A nanobody against the toxin RelE: a stepwise study of one interface

The target is the addiction module toxin RelE from an Alphaproteobacterium; the sequence below may be one domain of it. RelE toxins are the toxic halves of toxin-antitoxin pairs and cut messenger RNA on the ribosome.

Target sequence: MDKAPVHTVVATLAFQKRAKALGVSEAELNAIYDLYQSNPGFGKVEPRTGGLRKGRVAKAATGKSGGYRVFSFFADAANPVFLLWMIDKTDDDSLTGEQKNAFKAALAKLKKELRK

The site combines a helical face (E26, A27, N30, A31, D34, L35, Q37, S38), a strand edge (R56, V57) and loops around F42, K44, A58 and A60. It offers small greasy patches, acids at E26 and D34, and bases at K44 and R56. The binder is a nanobody, numbered sequentially along its chain.

Starting nanobody: QVQLVESGGGSVQAGGSLRLSCAASGSDFSPYGMGWFRQAPGKEREGVAALRIIRGSAYYANSVKGRFTVSLDNAKNTVYLQMNSLKPEDTALYYCAALFVSKNKDDNDVAIIYWGQGTQVTVSA

Predicted structure:
């Protein structure tokens, strides 16, 4: 068995509060954390956000559709993956332009801190 | 489509052992991980043990460390939960879950969590 690195996942307070507001169960959250520990680059970069990734998580419950979008930042393998925000697919398809601008500014600050 | 079927539940006296099985069926089965969760009446579902198949590691809740062991039989697409030194507080409906990543019709990766229907474990004093 190859020595499997456990990648560090940092769930921000905003992410945790958002997940609680959406009613995401502890079981679902643990599964999401395991996903990013195993695949820190999960998702595609959203345009005009400075590197924010959108990850798609589906609810596979019988007779249900829907899911979540997890917004993360992963600079490189030497750094944690940051879980920054979450939306319920049924409420929104993507971030607003205002939200994208806010994340671009926040990521610019985070990138400066990671360079130090 | 993946289907998960739990088995091996039942009644046992405190100190006893049970082995739960979670068999996966459907198309080619290559999960990122599989895990066991439990729910006692009136309580929220909690994680018990998980096997990170791609990473090759296991996780255990503190309440079951040293007593429970999760394992995988790849040939049978089956995950096991060996439960030893059972306590009445282990009484719950036990669920298997599996995490996959696949592509949707737009070629975007989607993480999917499948759940089984559960198997009852009852531990009497």
């Amino acid at each position: 068995m190859d020595k499997a690195p456990v990648h560090t996942v940092v769930a921000t307070l905003a992410f945790q509060k958002r997940a609680k507001a959406l009613g995401v169960s502890e079981a679902e959250l643990n599964a999401i954390y395991d996903l990013y520990q195993s695949n820190p680059g999960f998702g595609k970069v959203e345009p005009r956000t400075g590197g924010l990734r959108k990850g798609r998580v589906a609810k596979a419950a019988t007779g249900k559709s829907g899911g979540y979008r997890v917004f993360s930042f992963f600079a490189d393998a030497a750094n944690p993956v940051f879980l920054l925000w979450m939306i319920d697919k049924t409420d929104d398809d993507s971030l607003t332009g205002e939200q994208k601008n806010a994340f671009k500014a926040a990521l610019a600050k985070l990138k400066k801190e990671l360079r130090k | 489509q993946v289907q998960l079927v739990e088995s091996g539940g039942g009644s046992v006296q405190a100190g006893g052992s049970l082995r739960l099985s979670c068999a996966a069926s459907g198309s080619d089965f290559s999960p990122y991980g599989m895990g066991w969760f439990r729910q006692a009446p009136g309580k929220e579902r909690e994680g018990v043990a998980a096997l990170r198949i791609i990473r090759g590691s296991a996780y255990y809740a503190n309440s079951v460390k040293g007593r429970f062991t999760v394992s995988l039989d790849n040939a049978k697409n089956t995950v096991y939960l060996q439960m030893n030194s059972l306590k009445p507080e282990d009484t719950a409906l036990y669920y298997c879950a599996a995490l996959f990543v696949s592509k949707n019709k737009d070629d975007n990766d989607v993480a999917i969590i499948y759940w089984g229907q559960g198997t009852q474990v009852t531990v009497s004093a």

Both the structures and the binding outcomes here are computed, not measured, and may be wrong. Each step edits the reference, the best design so far, which is replaced only by a variant predicted to bind better.

1. The first step made R55S in CDR2 and D109P in CDR3. Predicted affinity decreased plainly, and the reference stayed. In the reference, R55 hydrogen-bonded to the backbone of target P5 and Q37 and lay against S38, while D109 touched F42. The variant's pose was too uncertain to show new contacts. Serine is shorter than arginine and uncharged, so it probably could not span the same contacts.

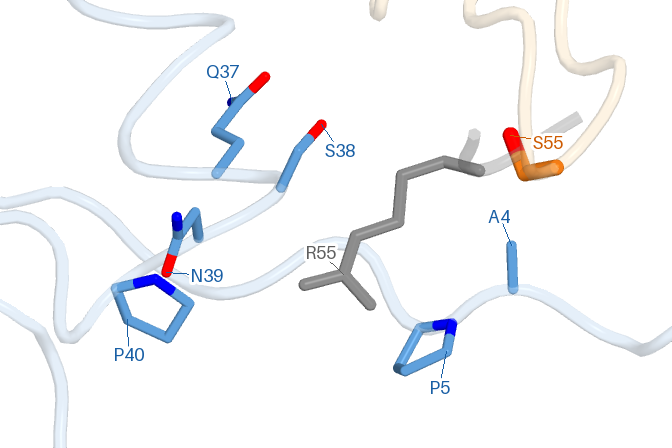
Edit R55S laid onto the earlier pose, near target Q37 and S38, with the old side chain gray, the new one orange and the target blue. The close-ups each come from a single predicted structure, whose polar contacts are dashed; the text counts only contacts that most of the models share.

2. R55V in CDR2 and L99P in CDR3 came next. Together they are expected to hurt binding, again plainly, so the reference was kept. R55 had the contacts just described, and L99 packed against target L35. No reliable pose emerged for the variant. Valine cannot make arginine's side-chain hydrogen bonds, which may be part of the cost, though the two edits cannot be separated.

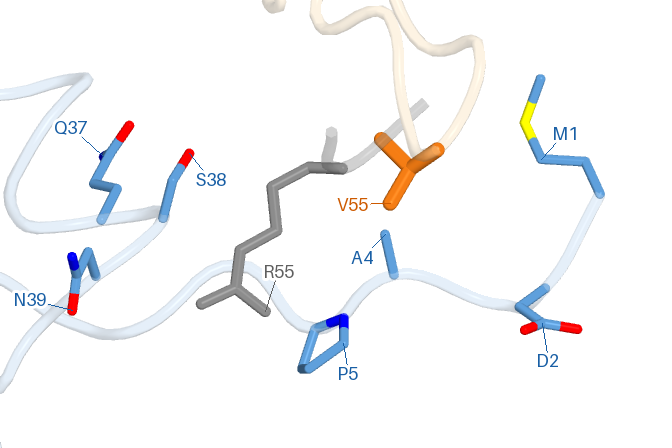
Edit R55V laid onto the earlier pose, near target P5, Q37 and S38.

3. This step combined Y32Q in CDR1 with N108E, V110I and A111V in CDR3. Computed binding went down plainly; the reference did not change. Y32 had touched S38 and hydrogen-bonded to N39, N108 had bonded to K44, V110 had met R56 and A58, and A111 had paired backbone to backbone with R56 and A58. The model could not place the variant with confidence. The larger side chains at 110 and 111 may have crowded the strand, but four edits changed at once.

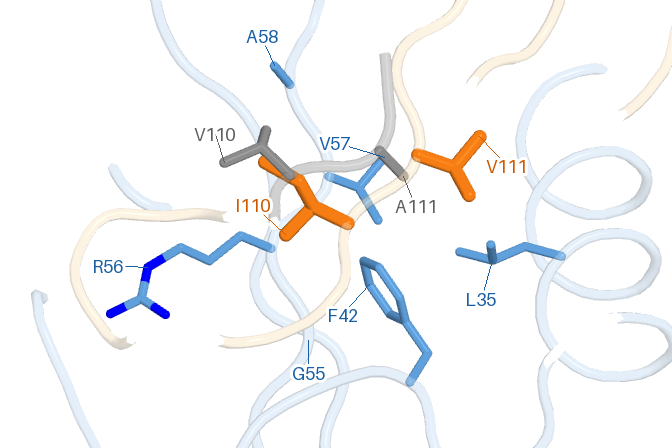
Edits V110I and A111V laid onto the earlier pose, beside target R56, V57 and A58.

4. Here the edits were G33S in CDR1 and I113W in CDR3. Predicted affinity increased by a large margin, and this design became the reference. G33 had made no steady contact, whereas S33 touched A31. I113 had met only A31; W113 covered A31, A58 and A60 and hydrogen-bonded to the backbone of A58. The whole pose also shifted: Y32 gained L35, while R52 lost its salt bridge with D34. Tryptophan's larger aromatic surface plausibly suits this patch of alanines, although S33 and the shift may share the credit.

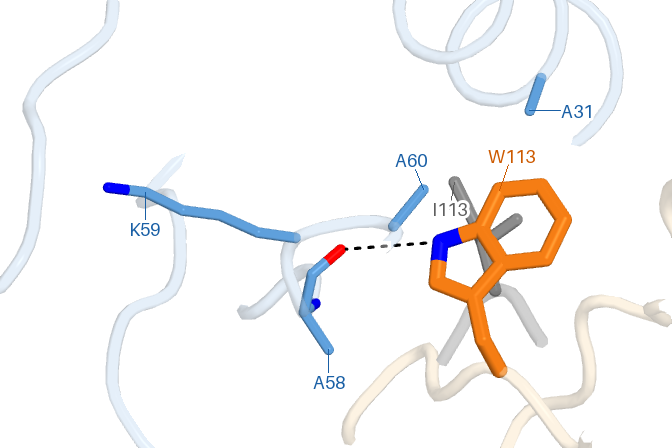
Edit I113W beside target A31, A58 and A60.

5. Four edits followed: R52E and I53Y in CDR2, and N108D and A111M in CDR3. The computed loss was large, and the reference stood. In it, R52 only grazed N30 and D34, I53 touched M1, N108 bonded to K44, and A111 kept its backbone pairing with R56 and A58. The variant had no dependable pose. Glutamate at 52 would put a negative charge near acidic D34, a likely though unproven contributor.

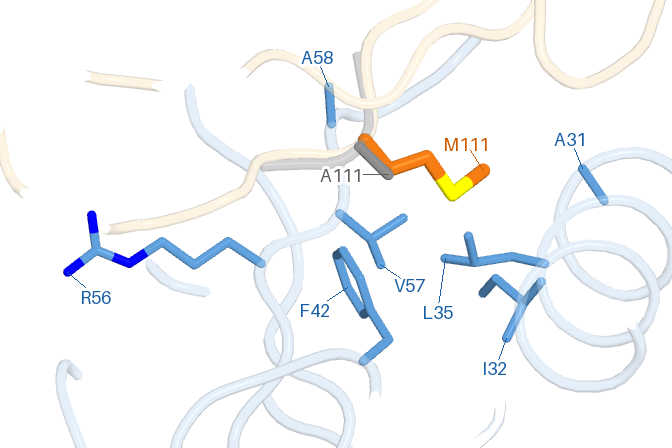
Edit A111M beside target F42, R56, V57 and A58.

6. P31Y in CDR1 was paired with A111S in CDR3. Binding is expected to be much weaker, so neither edit was carried forward. P31 had touched M1, but Y31 made no steady contact. S111 kept the backbone pairing with R56 and bonded through its side chain to the backbone of A58, yet it no longer packed on V57. Polar serine may suit that greasy contact less well than alanine. R52 regained its salt bridge with D34, which evidently did not offset the rest.

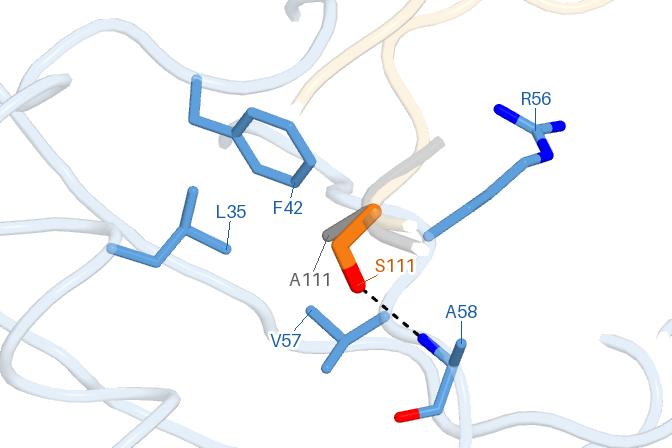
Edit A111S beside target R56, V57 and A58.

7. The edits were F29Y and P31M in CDR1, Y59D in CDR2 and N104S in CDR3. Computed binding fell sharply, and the reference remained. F29 and P31 both lost M1, and N104 lost a marginal touch on R56. Y59 had lain across E26 and A27; D59 instead hydrogen-bonded to N30. Placing an acid near E26 may be unfavorable, but the four effects cannot be divided.

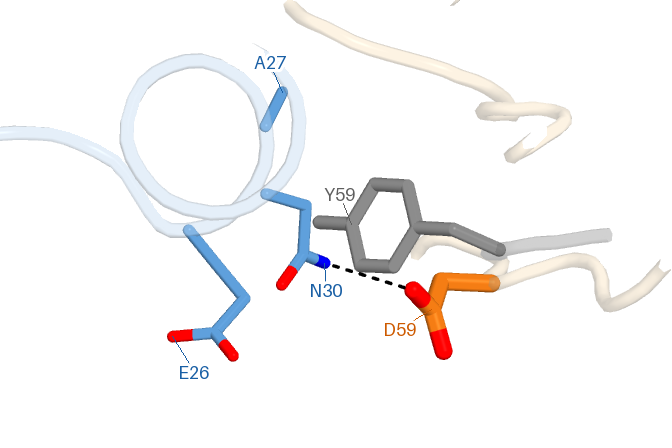
Edit Y59D beside target E26, A27 and N30.

8. Y32I in CDR1, R55Y and Y59L in CDR2, and D107F in CDR3 were made together. A large drop in affinity was predicted, and the reference was retained. Y32 had touched L35, S38 and N39 and hydrogen-bonded to N39; Y59 had covered E26 and A27; R55 and D107 had made only marginal contacts. With no trustworthy pose for the variant, the contacts cannot say which edit mattered. Isoleucine and leucine both lack tyrosine's polar hydroxyl, one possible factor.

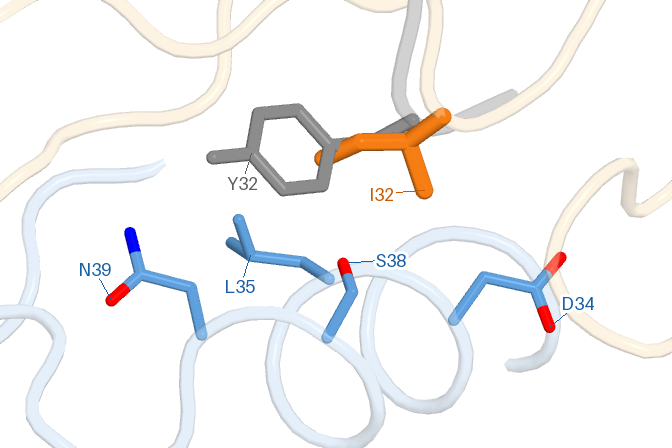
Edit Y32I laid onto the earlier pose, near target L35, S38 and N39.

9. This step joined S30N in CDR1, I53W in CDR2, and L99F and N104D in CDR3. Predicted affinity rose plainly, and the variant became the reference. L99 had touched A31 alone, while F99 reached A31, L35 and V57. Residue 30 made no steady contact before or after, W53 lost I53's hold on M1, and D104 still only grazed R56. Phenylalanine's broader greasy surface is the most visible gain, though not an isolated one.

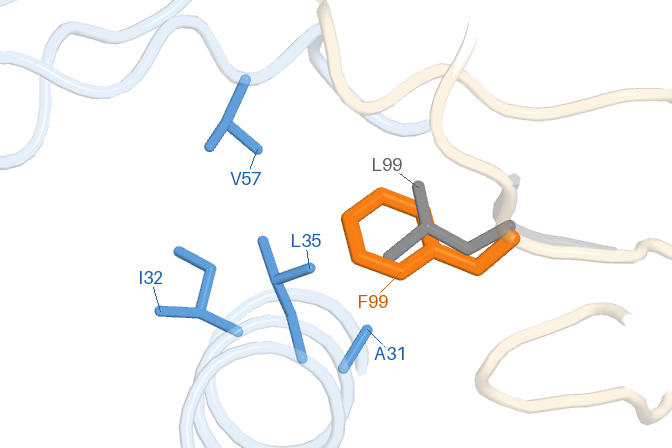
Edit L99F beside target A31, L35 and V57.

10. Y32S in CDR1 and V110Y in CDR3 were tested next. Computed binding was essentially unchanged, and the reference was kept. Y32 had touched L35, S38 and N39 and bonded to N39; S32 only grazed D34 and L35. Y110 stayed against R56, as V110 had. New salt bridges, from R52 to D34 and D104 to R56, may have balanced the lost contacts.

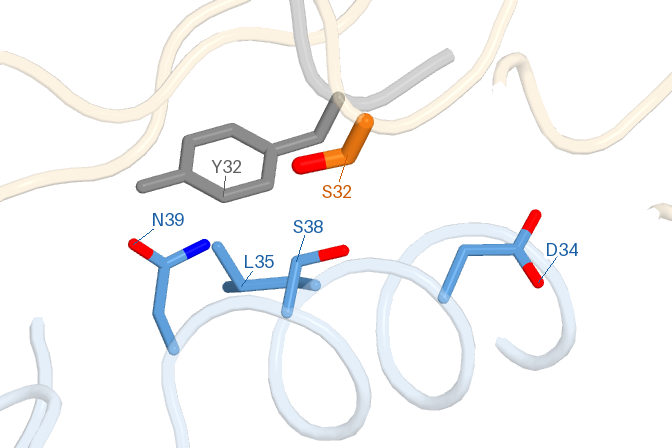
Edit Y32S near target L35, S38 and N39.

11. Both edits, D104W and W113M, fell in CDR3. The pair is expected to hurt binding badly, and the reference did not move. D104 had barely met R56, whereas W113 had packed against A31 and A60. No firm pose was obtained for the variant. Methionine lacks tryptophan's broad aromatic face, which may explain part of the loss.

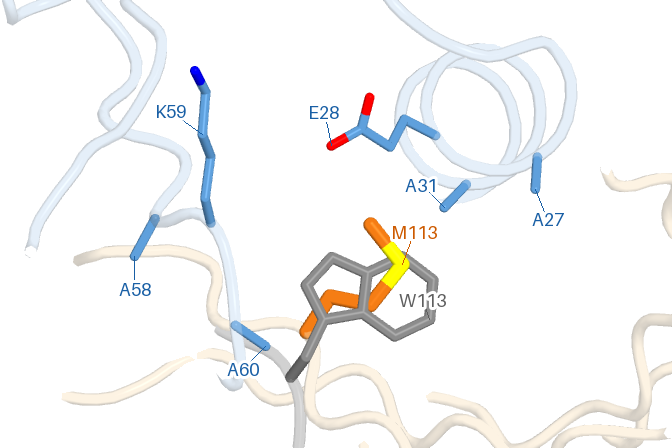
Edit W113M beside target A31, A58 and A60.

12. Y59T in CDR2 accompanied N108Y in CDR3. Predicted affinity decreased greatly, leaving the reference in place. Y59 had covered E26, A27 and N30; T59 only brushed N30. Y108 lay against K44 and R56 but lost N108's hydrogen bond to K44. Threonine is probably too small to fill tyrosine's place, and salt bridges gained by R52 and D104 did not rescue the design.

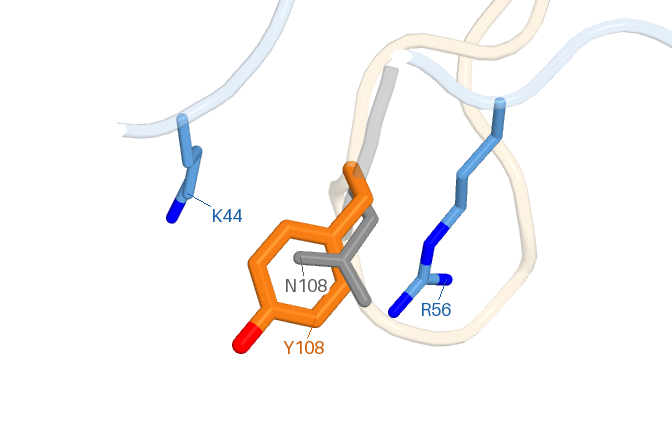
Edit N108Y beside target K44 and R56.

13. The edits were Y32V in CDR1 and R55M in CDR2. Computed binding went up plainly, and the variant became the reference. V32 gave up S38 and the hydrogen bond to N39 but packed on D34 and L35. R55 had only grazed K3 and A4, while M55 settled against A4. Elsewhere, D109 gained G43 and the backbone of D106 bonded to K44. Greasy side chains plausibly suit L35 and A4, but the two edits were not separated.

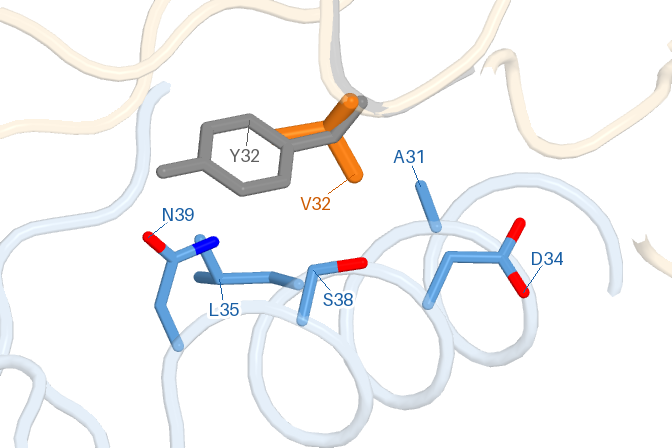
Edit Y32V near target D34, L35, S38 and N39.

14. F99L and D109Y, both in CDR3, were introduced together. Binding was predicted to be far weaker, so the reference stayed. F99 had spanned A31, L35 and V57; L99 kept only A31. D109 had touched F42 and G43 and hydrogen-bonded to the backbone of G43, while Y109 merely grazed F42 and R56. Leucine's smaller surface probably accounts for the lost packing at 99, though not necessarily for the whole decline.

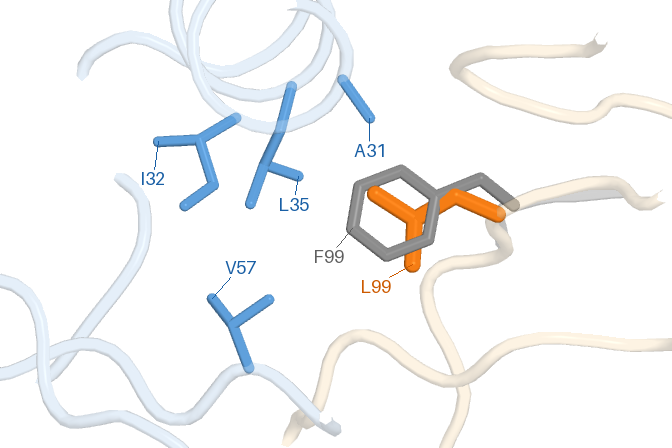
Edit F99L beside target A31, L35 and V57, from the step that also made D109Y.

15. D28T in CDR1 was combined with R52G in CDR2. No real change in affinity was predicted, and the reference was kept. Residue 28 made no steady contact in either form. R52 had touched V6 and D34, formed a salt bridge with D34 and hydrogen-bonded to Q37; G52 only grazed D34. The contacts do not explain why losing so much cost so little.

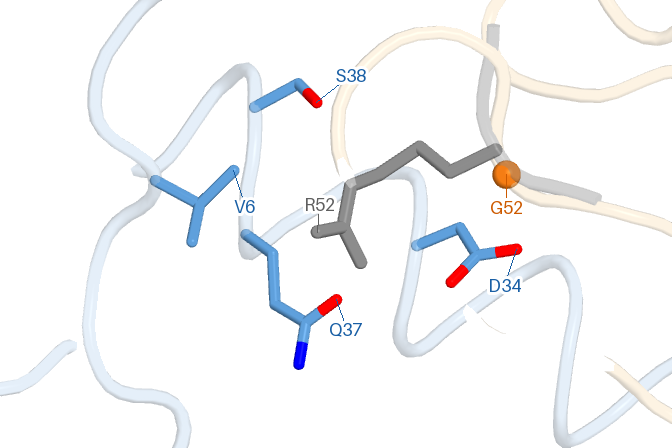
Edit R52G near target V6, D34 and Q37.

16. The last step made F99L and N108E in CDR3. Predicted affinity fell plainly, so the reference held. L99 again kept A31 but lost L35 and V57. E108 exchanged N108's hydrogen bond to K44 for a salt bridge, as opposite charges allow, but the bonds from D106 to K44 and from D109 to G43 disappeared. That new charge pair evidently did not make up for the other changes.

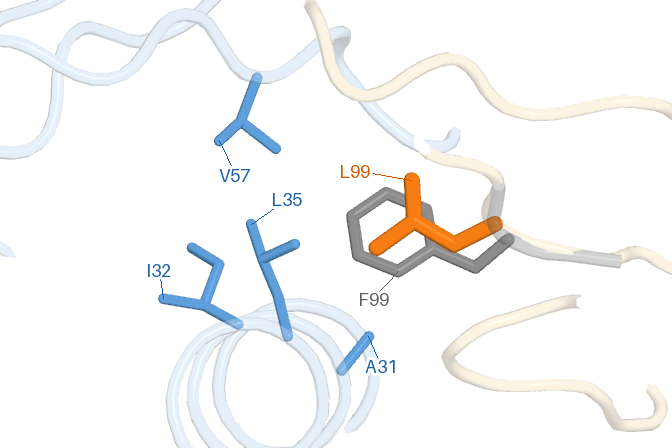
Edit F99L beside target A31, L35 and V57, from the step that also made N108E.

The best design overall is therefore the variant from step 13, predicted to bind far better than the start.

Final nanobody: QVQLVESGGGSVQAGGSLRLSCAASGSDFNPVSMGWFRQAPGKEREGVAALRWIMGSAYYANSVKGRFTVSLDNAKNTVYLQMNSLKPEDTALYYCAAFFVSKDKDDNDVAIWYWGQGTQVTVSA

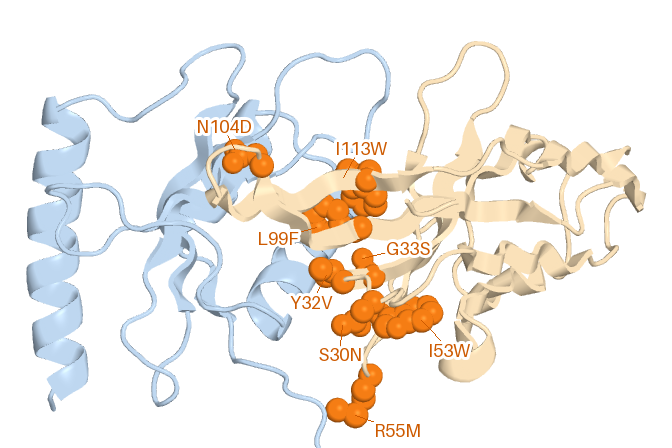
The whole final complex, with the target pale blue, the nanobody pale orange and the side chains that differ from the start shown as orange spheres.

What this target wants from a binder, as far as the predictions go, is a broad CDR3 surface supported by CDR2. They favor large aromatic side chains at 113, against A31, A58 and A60, and at 99, against A31, L35 and V57. Tyrosine at 59 is favored over aspartate, leucine and threonine, beside E26, A27 and N30. At 111, alanine outranked valine, methionine and serine while pairing with the strand through its backbone. At 108, asparagine, bonded to K44, outranked glutamate, aspartate and tyrosine. Aspartate at 109 did better than proline or tyrosine.

Other positions are looser. Position 32 accepted valine and, with little change, serine; at 55, methionine served once the pose had shifted and arginine's early contacts had faded. The salt bridge from R52 to D34 looks dispensable. The predictions advise against shrinking the side chains at 59, 99 or 113, and against counting on a new charge pair to repay lost packing. Since every step changed at least two residues, these are leanings, not isolated effects.